The starting design was a 91-residue minibinder set against an acyl dehydratase from Gammaproteobacteria. Its third strand lay alongside a strand of the target, while neighbouring side chains reached toward the target's N-terminal segment. All structures and changes in binding described here came from computation, and none was measured.

Target sequence: MTKSLQDLQVGENLGESRWVTIDQPLIEQFADCTRDRQWIHVDEERCRRESPYGQPIAHGFLALSLLPGLLYELISPPGEGYALINYGLEQVRFLEAVRSGDEIRLEAALDGIQQKQSGTLYRINCAARIHHREKPALAAALLVLCAELKP

Starting binder sequence: GNIEKFMILFLVLKAVYGRKSDKEIEAMANKYMSQADIRVYRNIDTGKLDVVINIGKLTLEADFSDKKNPEDSKLLKEAIKRSGAKIGERR

The two are predicted to dock like this:
């Protein structure tokens, strides 16, 4: 059972998303759209020879960029007349490389709600977990603004 | 006193959970009274009061510039004044 951010109460957890595979085609798409084709992400043969990981790794920003979409798996849409807007990020730390073929998921907890003139700001403590690895890929706070569409 | 703490908690919850009825907000305020740690700050850039309430790991914040509810903002300021709460400073 999922709730919108607006309906969460004190002590309610957002939980965990489903696992998402980060495969080489996905890494290639992100490399192309962001114009970041550093060899450590896209050059499989060179990674085999020279990378400390022996294979391509995802961009840290690819894993980060997936978090809002994974968050939408944990919540219902906002009520009529409202929209969720990514407001910002806090305390982003990239902790562990996501290797091509790894699975990640979002773990999320609500740790702040602030009423603002522009809407209600939710602070969501996030980790991107890597399947079968103890250390998460990243930790960050995601700031989501729930804004009223009609005055 | 407890009356002022309840009023501050009620008004901040109402600002944050504006879609809920006053009855639902009252129930929430009653439920969280003992857990709530209320701090009041003056924003040094704007001069406005910010109210921060911690309930366990959750932080609720509201400022006094809620133009949608000017009467609630007035009541909040009055409750803070009557409470004798220490007002900190922050950006």
């Amino acid at each position: 059972m999922t709730k919108s951010l607006q309906d969460l109460q004190v002590g309610e957890n957002l939980g965990e998303s489903r696992w998402v595979t980060i495969d080489q085609p996905l890494i290639e798409q992100f490399a192309d759209c962001t114009r970041d084709r550093q060899w450590i992400h896209v050059d499989e043969e060179r990674c085999r020879r020279e990378s400390p990981y022996g294979q391509p790794i995802a961009h840290g920003f690819l894993a980060l960029s997936l978090l809002p979409g994974l968050l939408y798996e944990l919540i219902s849409p906002p009520g009529e007349g409202y929209a969720l807007i990514n407001y910002g990020l806090e305390q982003v730390r990239f902790l562990e490389a996501v290797r091509s073929g790894d699975e990640i998921r979002l773990e999320a907890a609500l740790d702040g709600i602030q009423q603002k003139q522009s809407g209600t700001l939710y602070r969501i403590n996030c980790a991107a977990r890597i399947h079968h690895r103890e250390k998460p890929a990243l930790a960050a706070a995601l700031l989501v603004l729930c804004a009223e569409l009609k005055p | 006193g407890n009356i002022e703490k309840f009023m501050i908690l009620f008004l901040v919850l109402k600002a944050v959970y504006g879609r809920k009825s006053d009855k639902e907000i009252e129930a929430m305020a009653n439920k969280y009274m003992s857990q709530a740690d209320i701090r009041v700050y003056r924003n040094i850039d704007t001069g406005k009061l910010d109210v921060v309430i911690n309930i366990g790991k959750l932080t609720l914040e509201a400022d006094f510039s809620d133009k949608k509810n000017p009467e609630d903002s007035k009541l909040l300021k009055e409750a803070i004044k009557r409470s004798g709460a220490k007002i900190g400073e922050r950006r």

Binder residues Thr59 and Glu61 paired through backbone hydrogen bonds with the target's Asp111, Ile113 and Gln115. The binder's Val16 and Leu60 rested on target Ile113, and its Tyr32, Ile55 and Leu58 gathered around target Val10. From a binder loop, Tyr17 hydrogen-bonded to the backbone of target Leu8, while Arg19 engaged target Gln6 and formed a salt bridge with target Asp7. Each design was made from the best one so far, the baseline, and compared with it.

The first replacement, Thr59→Val, changed a strand residue whose backbone paired with target Asp111 and Ile113. By the model, this design was less likely to bind, and it was set aside. No reliable pose emerged, so contacts could not explain the result. Valine has nearly the shape of threonine, which suggests that the hydroxyl mattered.

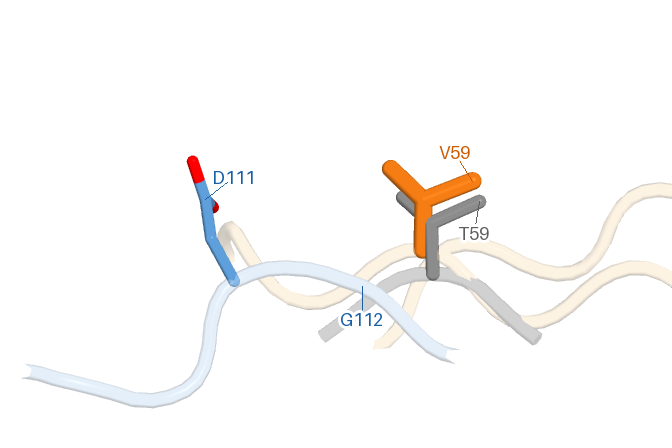
Thr59→Val near target Asp111 and Gly112, with the old side chain in gray, the new one in orange and target residues in blue. These views use one predicted model apiece and draw its polar contacts as dashes; the text follows the consensus of the predictions, so the two can differ.

Asp63→Glu lengthened a third-strand residue that only grazed target Gln115. The model rated the design more likely to bind, and it became the baseline. Glu63 paired backbone to backbone with target Gln115, lay against target Lys116 and Gln117, and hydrogen-bonded to the latter's backbone. Some packing around target Val10 was exchanged, and binder Tyr17 gained a bond to that residue's backbone. The longer strand pairing probably contributed to the gain.

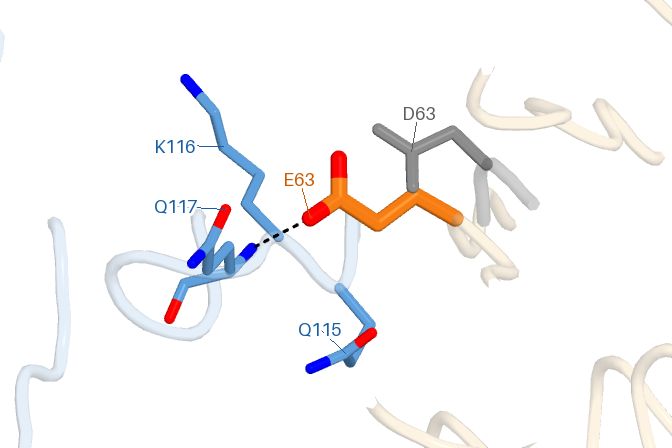
Asp63→Glu with target Gln115, Lys116 and Gln117.

Next door, Ala62→Ile replaced a small residue that also just reached target Gln115. Binding became far less likely in the model, and alanine stayed. Ile62 did pack against that glutamine, and binder Tyr17 gained packing on target Leu8, so the contacts did not account for the drop. The position may have little tolerance for bulk.

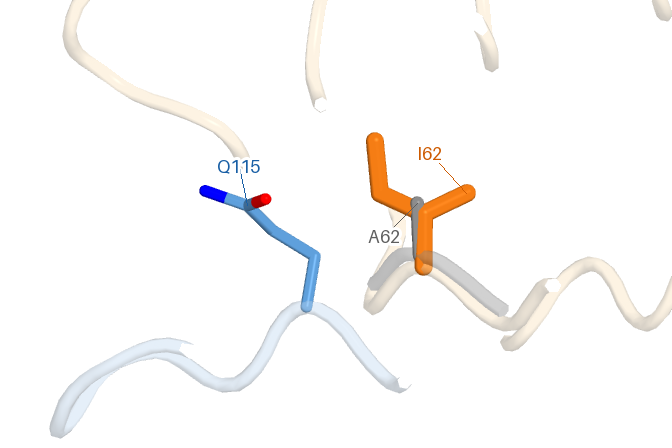
Ala62→Ile beside target Gln115.

Leu58→Asn put a polar side chain on the third strand, where leucine touched target Val10, Gly11 and Asp111. This design was more likely to bind, by the model, and was carried forward. Asn58 kept the same partners, and binder Tyr17 settled against target Leu8. A large hydrophobic group may have been a poor match for a spot bordering an aspartate.

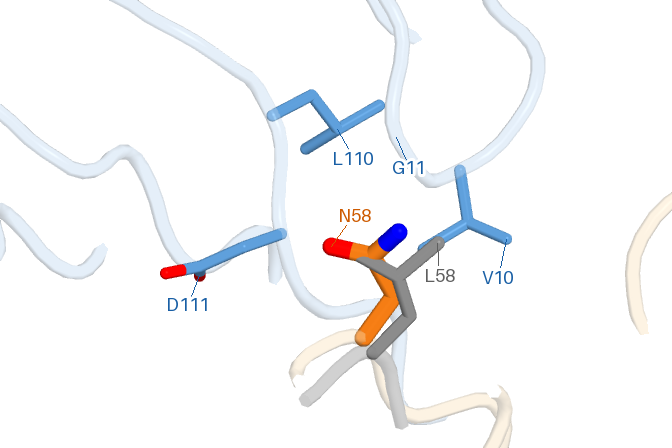
Leu58→Asn with target Val10, Gly11, Leu110 and Asp111.

Ala15→Phe/Tyr17→Gly/Asn58→Ser/Glu61→Gln spanned the first helix, its following loop and the third strand. Ala15 had skimmed target Gln115, and Tyr17 had bonded to the backbone of target Leu8 and Val10. Asn58 had touched target Val10, Gly11 and Asp111, and Glu61 had hydrogen-bonded to target Gln114. The model found the combination far less likely to bind. Gly17 lost the tyrosine's bonds and packing, while Gln61 kept the strand pairing but not the bond to target Gln114. Removing the tyrosine was a plausible cause, though it was not tested alone.

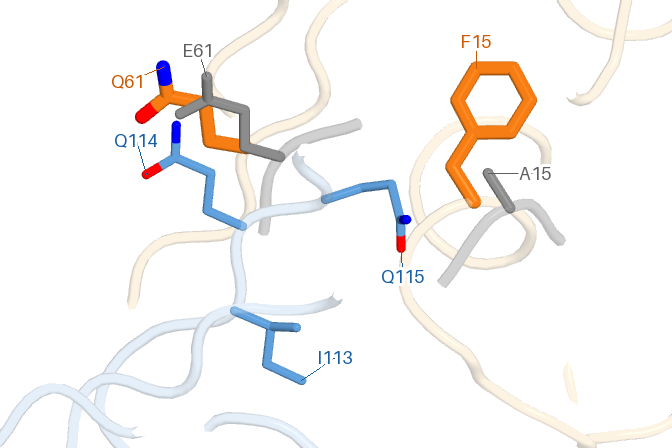
Glu61→Gln and Ala15→Phe with target Ile113, Gln114 and Gln115.

Lys23→Glu reversed a charge on the second helix, at a residue with no lasting target contact. The modelled likelihood of binding was about the same, and the baseline stood. Glutamate did not engage the target either, which probably explains the indifference.

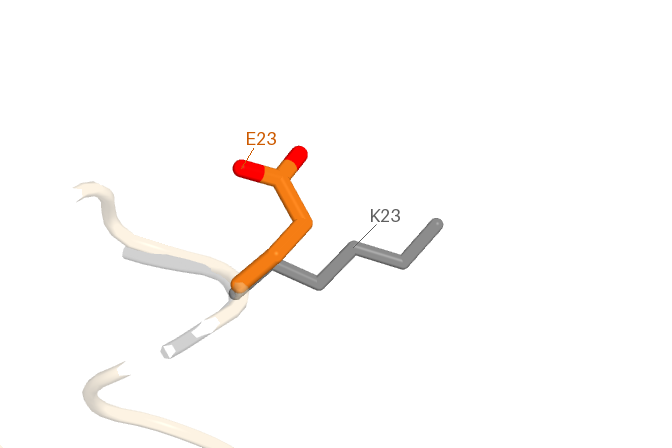
Lys23→Glu, with no target residue near enough to draw.

In the loop, Arg19→His replaced a side chain that lay against target Gln6 and hydrogen-bonded to it. The design was about as likely to bind as the baseline, by the model, and arginine was retained. His19 bonded to target Asp7 instead, and binder Tyr17 lost its packing on target Ile113. One polar contact with this target helix seemed able to stand in for another.

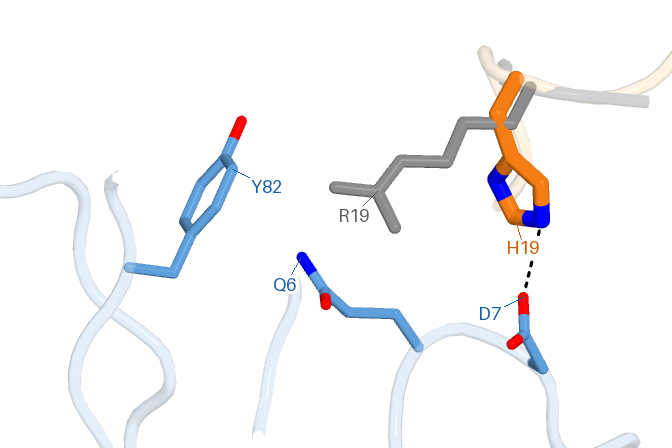
Arg19→His with target Gln6, Asp7 and Tyr82.

Ile55→Leu moved the branch point of a second-strand residue that by now only brushed target Val10. The model saw no real change in the chance of binding, so isoleucine remained. Leu55 was equally peripheral. A few contacts elsewhere dropped out, including binder Met28 against target Gln9, apparently at little cost.

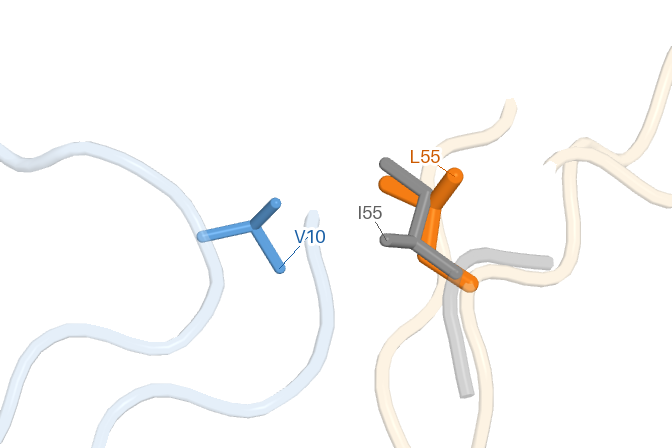
Ile55→Leu near target Val10.

Ala62→Pro altered the strand alanine at the fringe of target Gln115. It left the design less likely to bind, by the model, and was dropped. Proline itself made little contact, but binder Glu63 traded its backbone pairing with target Gln115 for other contacts there, and hydrogen bonds to target Gln114 and Gln117 were lost. Proline restricts the backbone and lacks an amide hydrogen, so it may have distorted the strand.

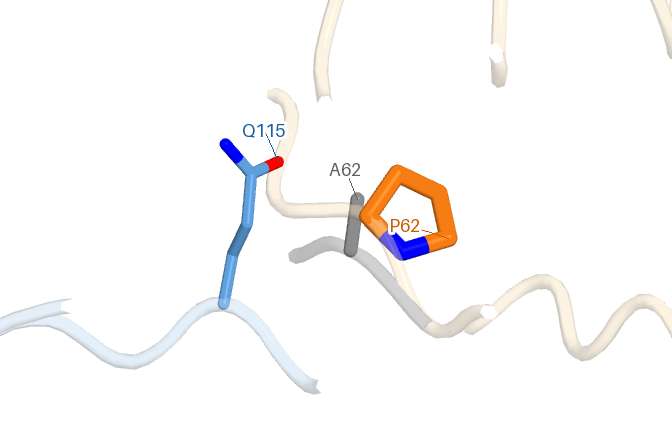
Ala62→Pro beside target Gln115.

Asn58→Ala trimmed the residue lying against target Val10, Gly11 and Asp111. Predicted binding was essentially unchanged, and asparagine was kept. Alanine still touched target Val10 and Asp111. The earlier gain here therefore seemed to owe more to removing leucine than to adding an amide.

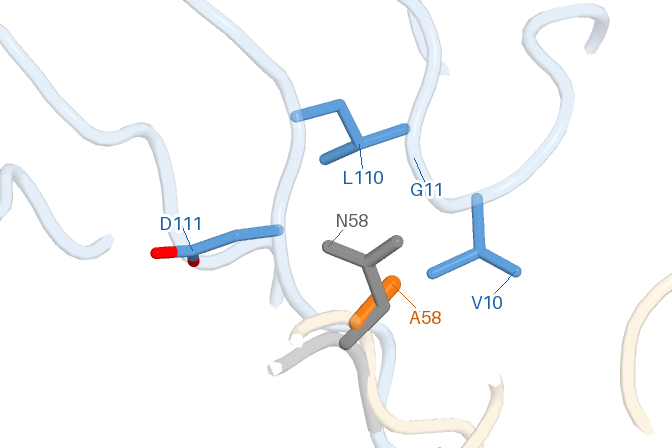
Asn58→Ala with target Val10, Gly11, Leu110 and Asp111.

Leu60→Phe introduced a ring in the middle of the third strand, where leucine contacted both target Val10 and Ile113. By the model, the design was far less likely to bind. Phe60 held on to the valine but lost the isoleucine, and packing on target Leu8 and Gln9 disappeared too. The broad, flat ring probably fitted this hydrophobic patch less well than a branched aliphatic chain.

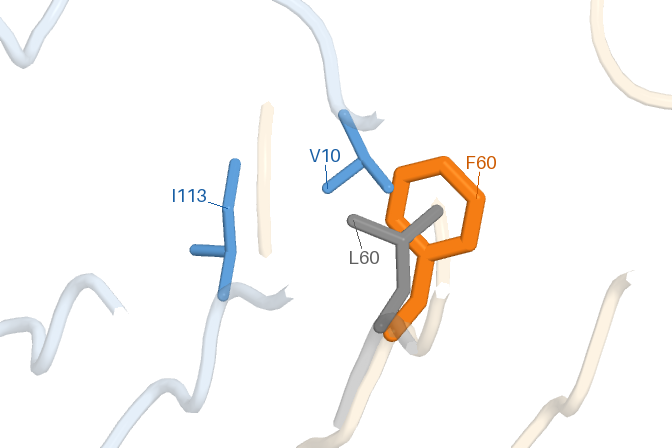
Leu60→Phe with target Val10 and Ile113.

Arg19→Thr/Tyr32→Phe/Asn58→Arg/Glu63→Trp came next. Arg19 had bonded to target Gln6, Tyr32 had grazed target Gln9 and Val10, Asn58 had touched target Val10, Gly11 and Asp111, and Glu63 had followed target Gln115 through Gln117. The model judged binding far less likely. Phe32 packed against target Val10, but Thr19 had no stable partner, Arg58 kept only target Gly11, and Trp63 lost the backbone-to-backbone pairing. Any of these losses could have contributed.

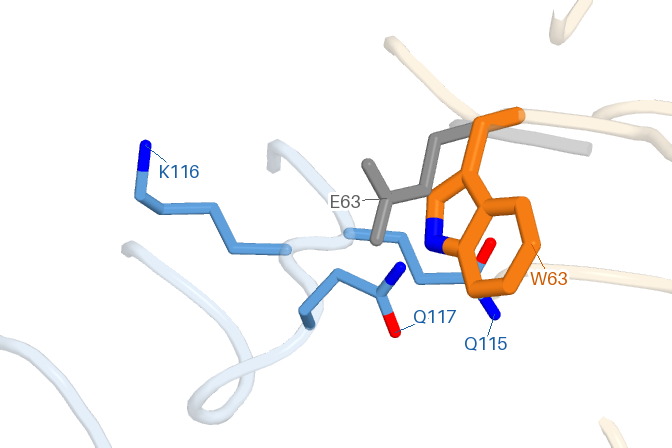
Glu63→Trp with target Gln115, Lys116 and Gln117.

Tyr32→Val/Lys48→Gln/Asn58→Lys/Ala62→Tyr changed the second-strand lysine bonded to target Gln117, the asparagine beside target Asp111, and residues in light contact with target Val10 and Gln115. This set was also far less likely to bind in the model. Val32 and Gln48 fell out of contact, Lys58 lost target Asp111, and Tyr62 lay against target Gln115. The result was consistent with a cost for bulk at binder position 62, without isolating it.

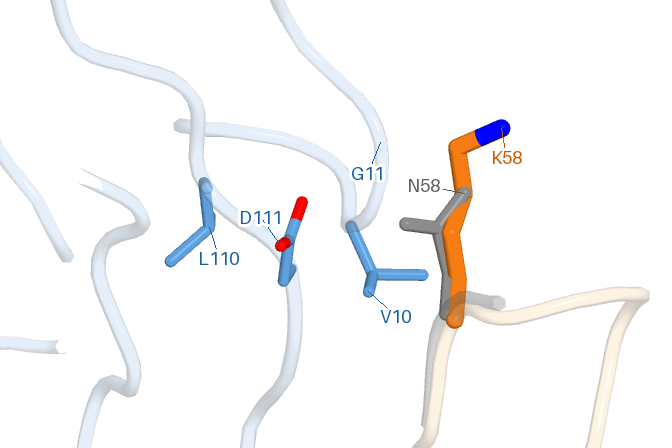
Asn58→Lys with target Val10, Gly11, Leu110 and Asp111.

Lys31→Asn/Asn58→Thr/Ala62→Arg/Glu63→His replaced a second-helix lysine bonded to target Gln9, along with strand residues beside target Asp111 and Gln115 through Gln117. The modelled chance of binding fell sharply. Asn31 and Arg62 had no persistent target contact, and Thr58 bonded to the backbone of target Gly11. His63 engaged target Gln114 in place of the glutamate's partners, suggesting that this end of the strand had shifted, though no single replacement could be blamed.

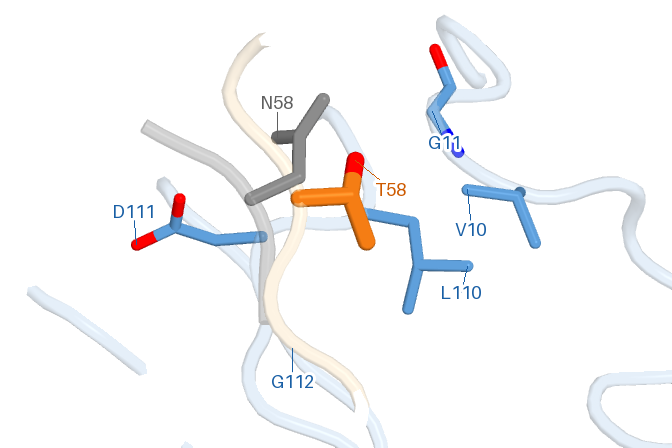
Asn58→Thr with target Val10, Gly11, Leu110, Asp111 and Gly112.

Another design combined Val16→Leu/Tyr32→Phe/Leu60→Ile/Glu63→Gln. Val16 had rested on target Ile113, Tyr32 had skimmed target Gln9 and Val10, Leu60 had bridged target Val10 and Ile113, and Glu63 had run along target Gln115 through Gln117. The model made this design more likely to bind, and all four replacements entered the baseline. Leu16 reached target Gln115 as well as Ile113, Phe32 packed against target Val10, and Ile60 preserved the bridge. Gln63 retained only a backbone hydrogen bond to target Gln115. Closer hydrophobic packing may have outweighed that loss, but the credit belonged to the set.

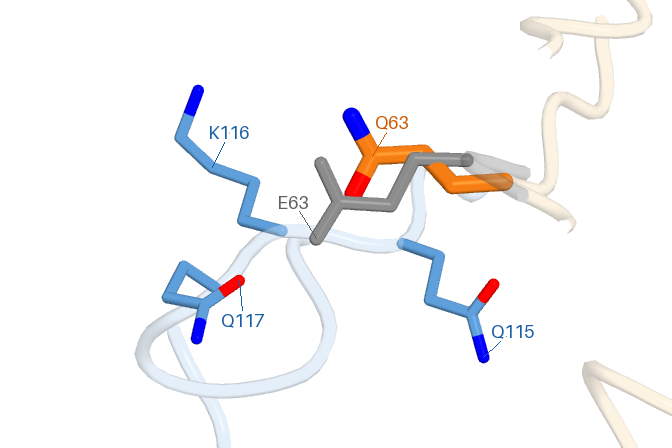
Glu63→Gln with target Gln115, Lys116 and Gln117.

Lys31→Phe/Asn58→Tyr/Ile60→Tyr/Glu61→Lys followed. Lys31 had bonded to target Gln9, Asn58 and Ile60 had shared target Val10, and Glu61 had paired with the target strand while touching its Gln114. Binding was far less likely, by the model. Lys61 kept the pairing, but Phe31 lost contact. Tyr60 bonded to the backbone of target Val10, while binder Tyr17 and Phe32 lost their hold on that residue. The added rings may have crowded out existing partners.

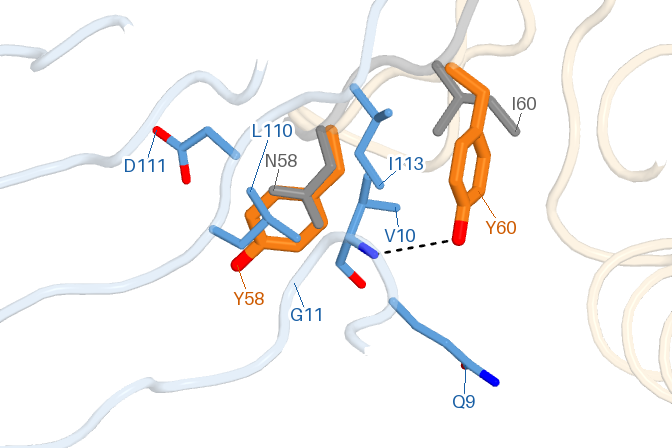
Asn58→Tyr and Ile60→Tyr with target Gln9, Val10, Gly11, Leu110, Asp111 and Ile113.

In Ala15→Phe/Met28→Ala/Phe32→Met/Glu61→Asn, the first residue had only brushed target Gln115, and the others had packed against target Gln9, Val10 and Gln114, respectively. The design came out far less likely to bind in the model. Phe15 gained packing on target Gln115 and Asn61 kept the glutamate's contacts, but Ala28 and Met32 largely withdrew. Binder Leu16 and Tyr17 also lost target Ile113. Together the replacements appeared to loosen the packing around an intact strand pair.

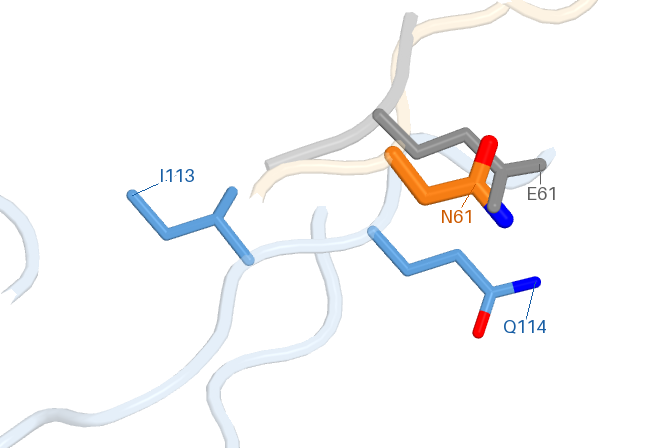
Glu61→Asn with target Ile113 and Gln114.

Leu16→Val/Lys20→Leu/Lys57→Arg/Gln63→Asn shortened the leucine resting on target Ile113 and Gln115 and the glutamine bonded to the latter. It also changed loop lysines that scarcely reached target Asp7 and Asp111. By the model, the design was far less likely to bind, and the baseline stood. Its placement on the target was too uncertain to reveal a cause.

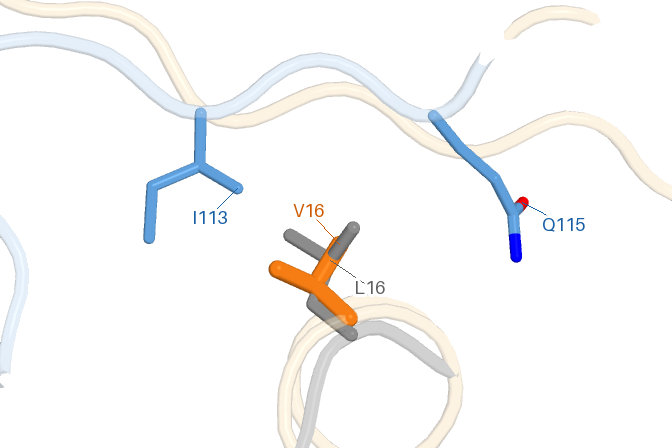
Leu16→Val, laid onto the baseline's pose, with target Ile113 and Gln115.

The best design overall carried Val16→Leu/Tyr32→Phe/Leu58→Asn/Leu60→Ile/Asp63→Gln relative to the start. The model rated it far more likely to bind than the starting design and predicted its interface with confidence.

Final binder sequence: GNIEKFMILFLVLKALYGRKSDKEIEAMANKFMSQADIRVYRNIDTGKLDVVINIGKNTIEAQFSDKKNPEDSKLLKEAIKRSGAKIGERR

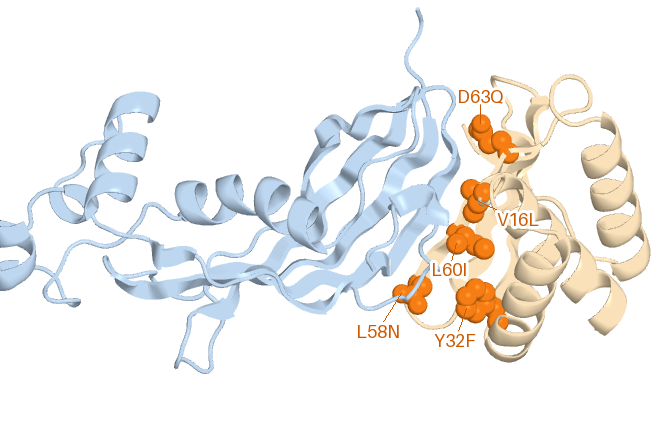
The final complex, with the target in pale blue, the binder in pale orange and side chains that differ from the start as orange spheres.

For this target, the predictions favored a binder strand paired through positions 59 and 61 with target Asp111, Ile113 and Gln115, backed by hydrophobic packing on target Val10 and Ile113. That packing came from leucine or isoleucine at binder position 60, joined in the best design by Leu16 and Phe32. Binder Tyr17 supplied both packing and bonds to the backbone of the target's N-terminal loop. Around the rim, binder Met28 and Lys31 met target Gln9, binder Lys48 reached target Gln117, and either arginine or histidine served at binder position 19.

Along the binder strand, the predictions preferred a small residue such as asparagine or alanine at 58, threonine over valine at 59, and alanine at 62. At 63 they favored glutamate over aspartate, with glutamine accepted in combination. They argued against an aromatic ring at 60 and against bulk or proline at 62. Combinations that stripped away Tyr17 or the second helix's contacts also fared poorly in the model, even when the strands stayed paired.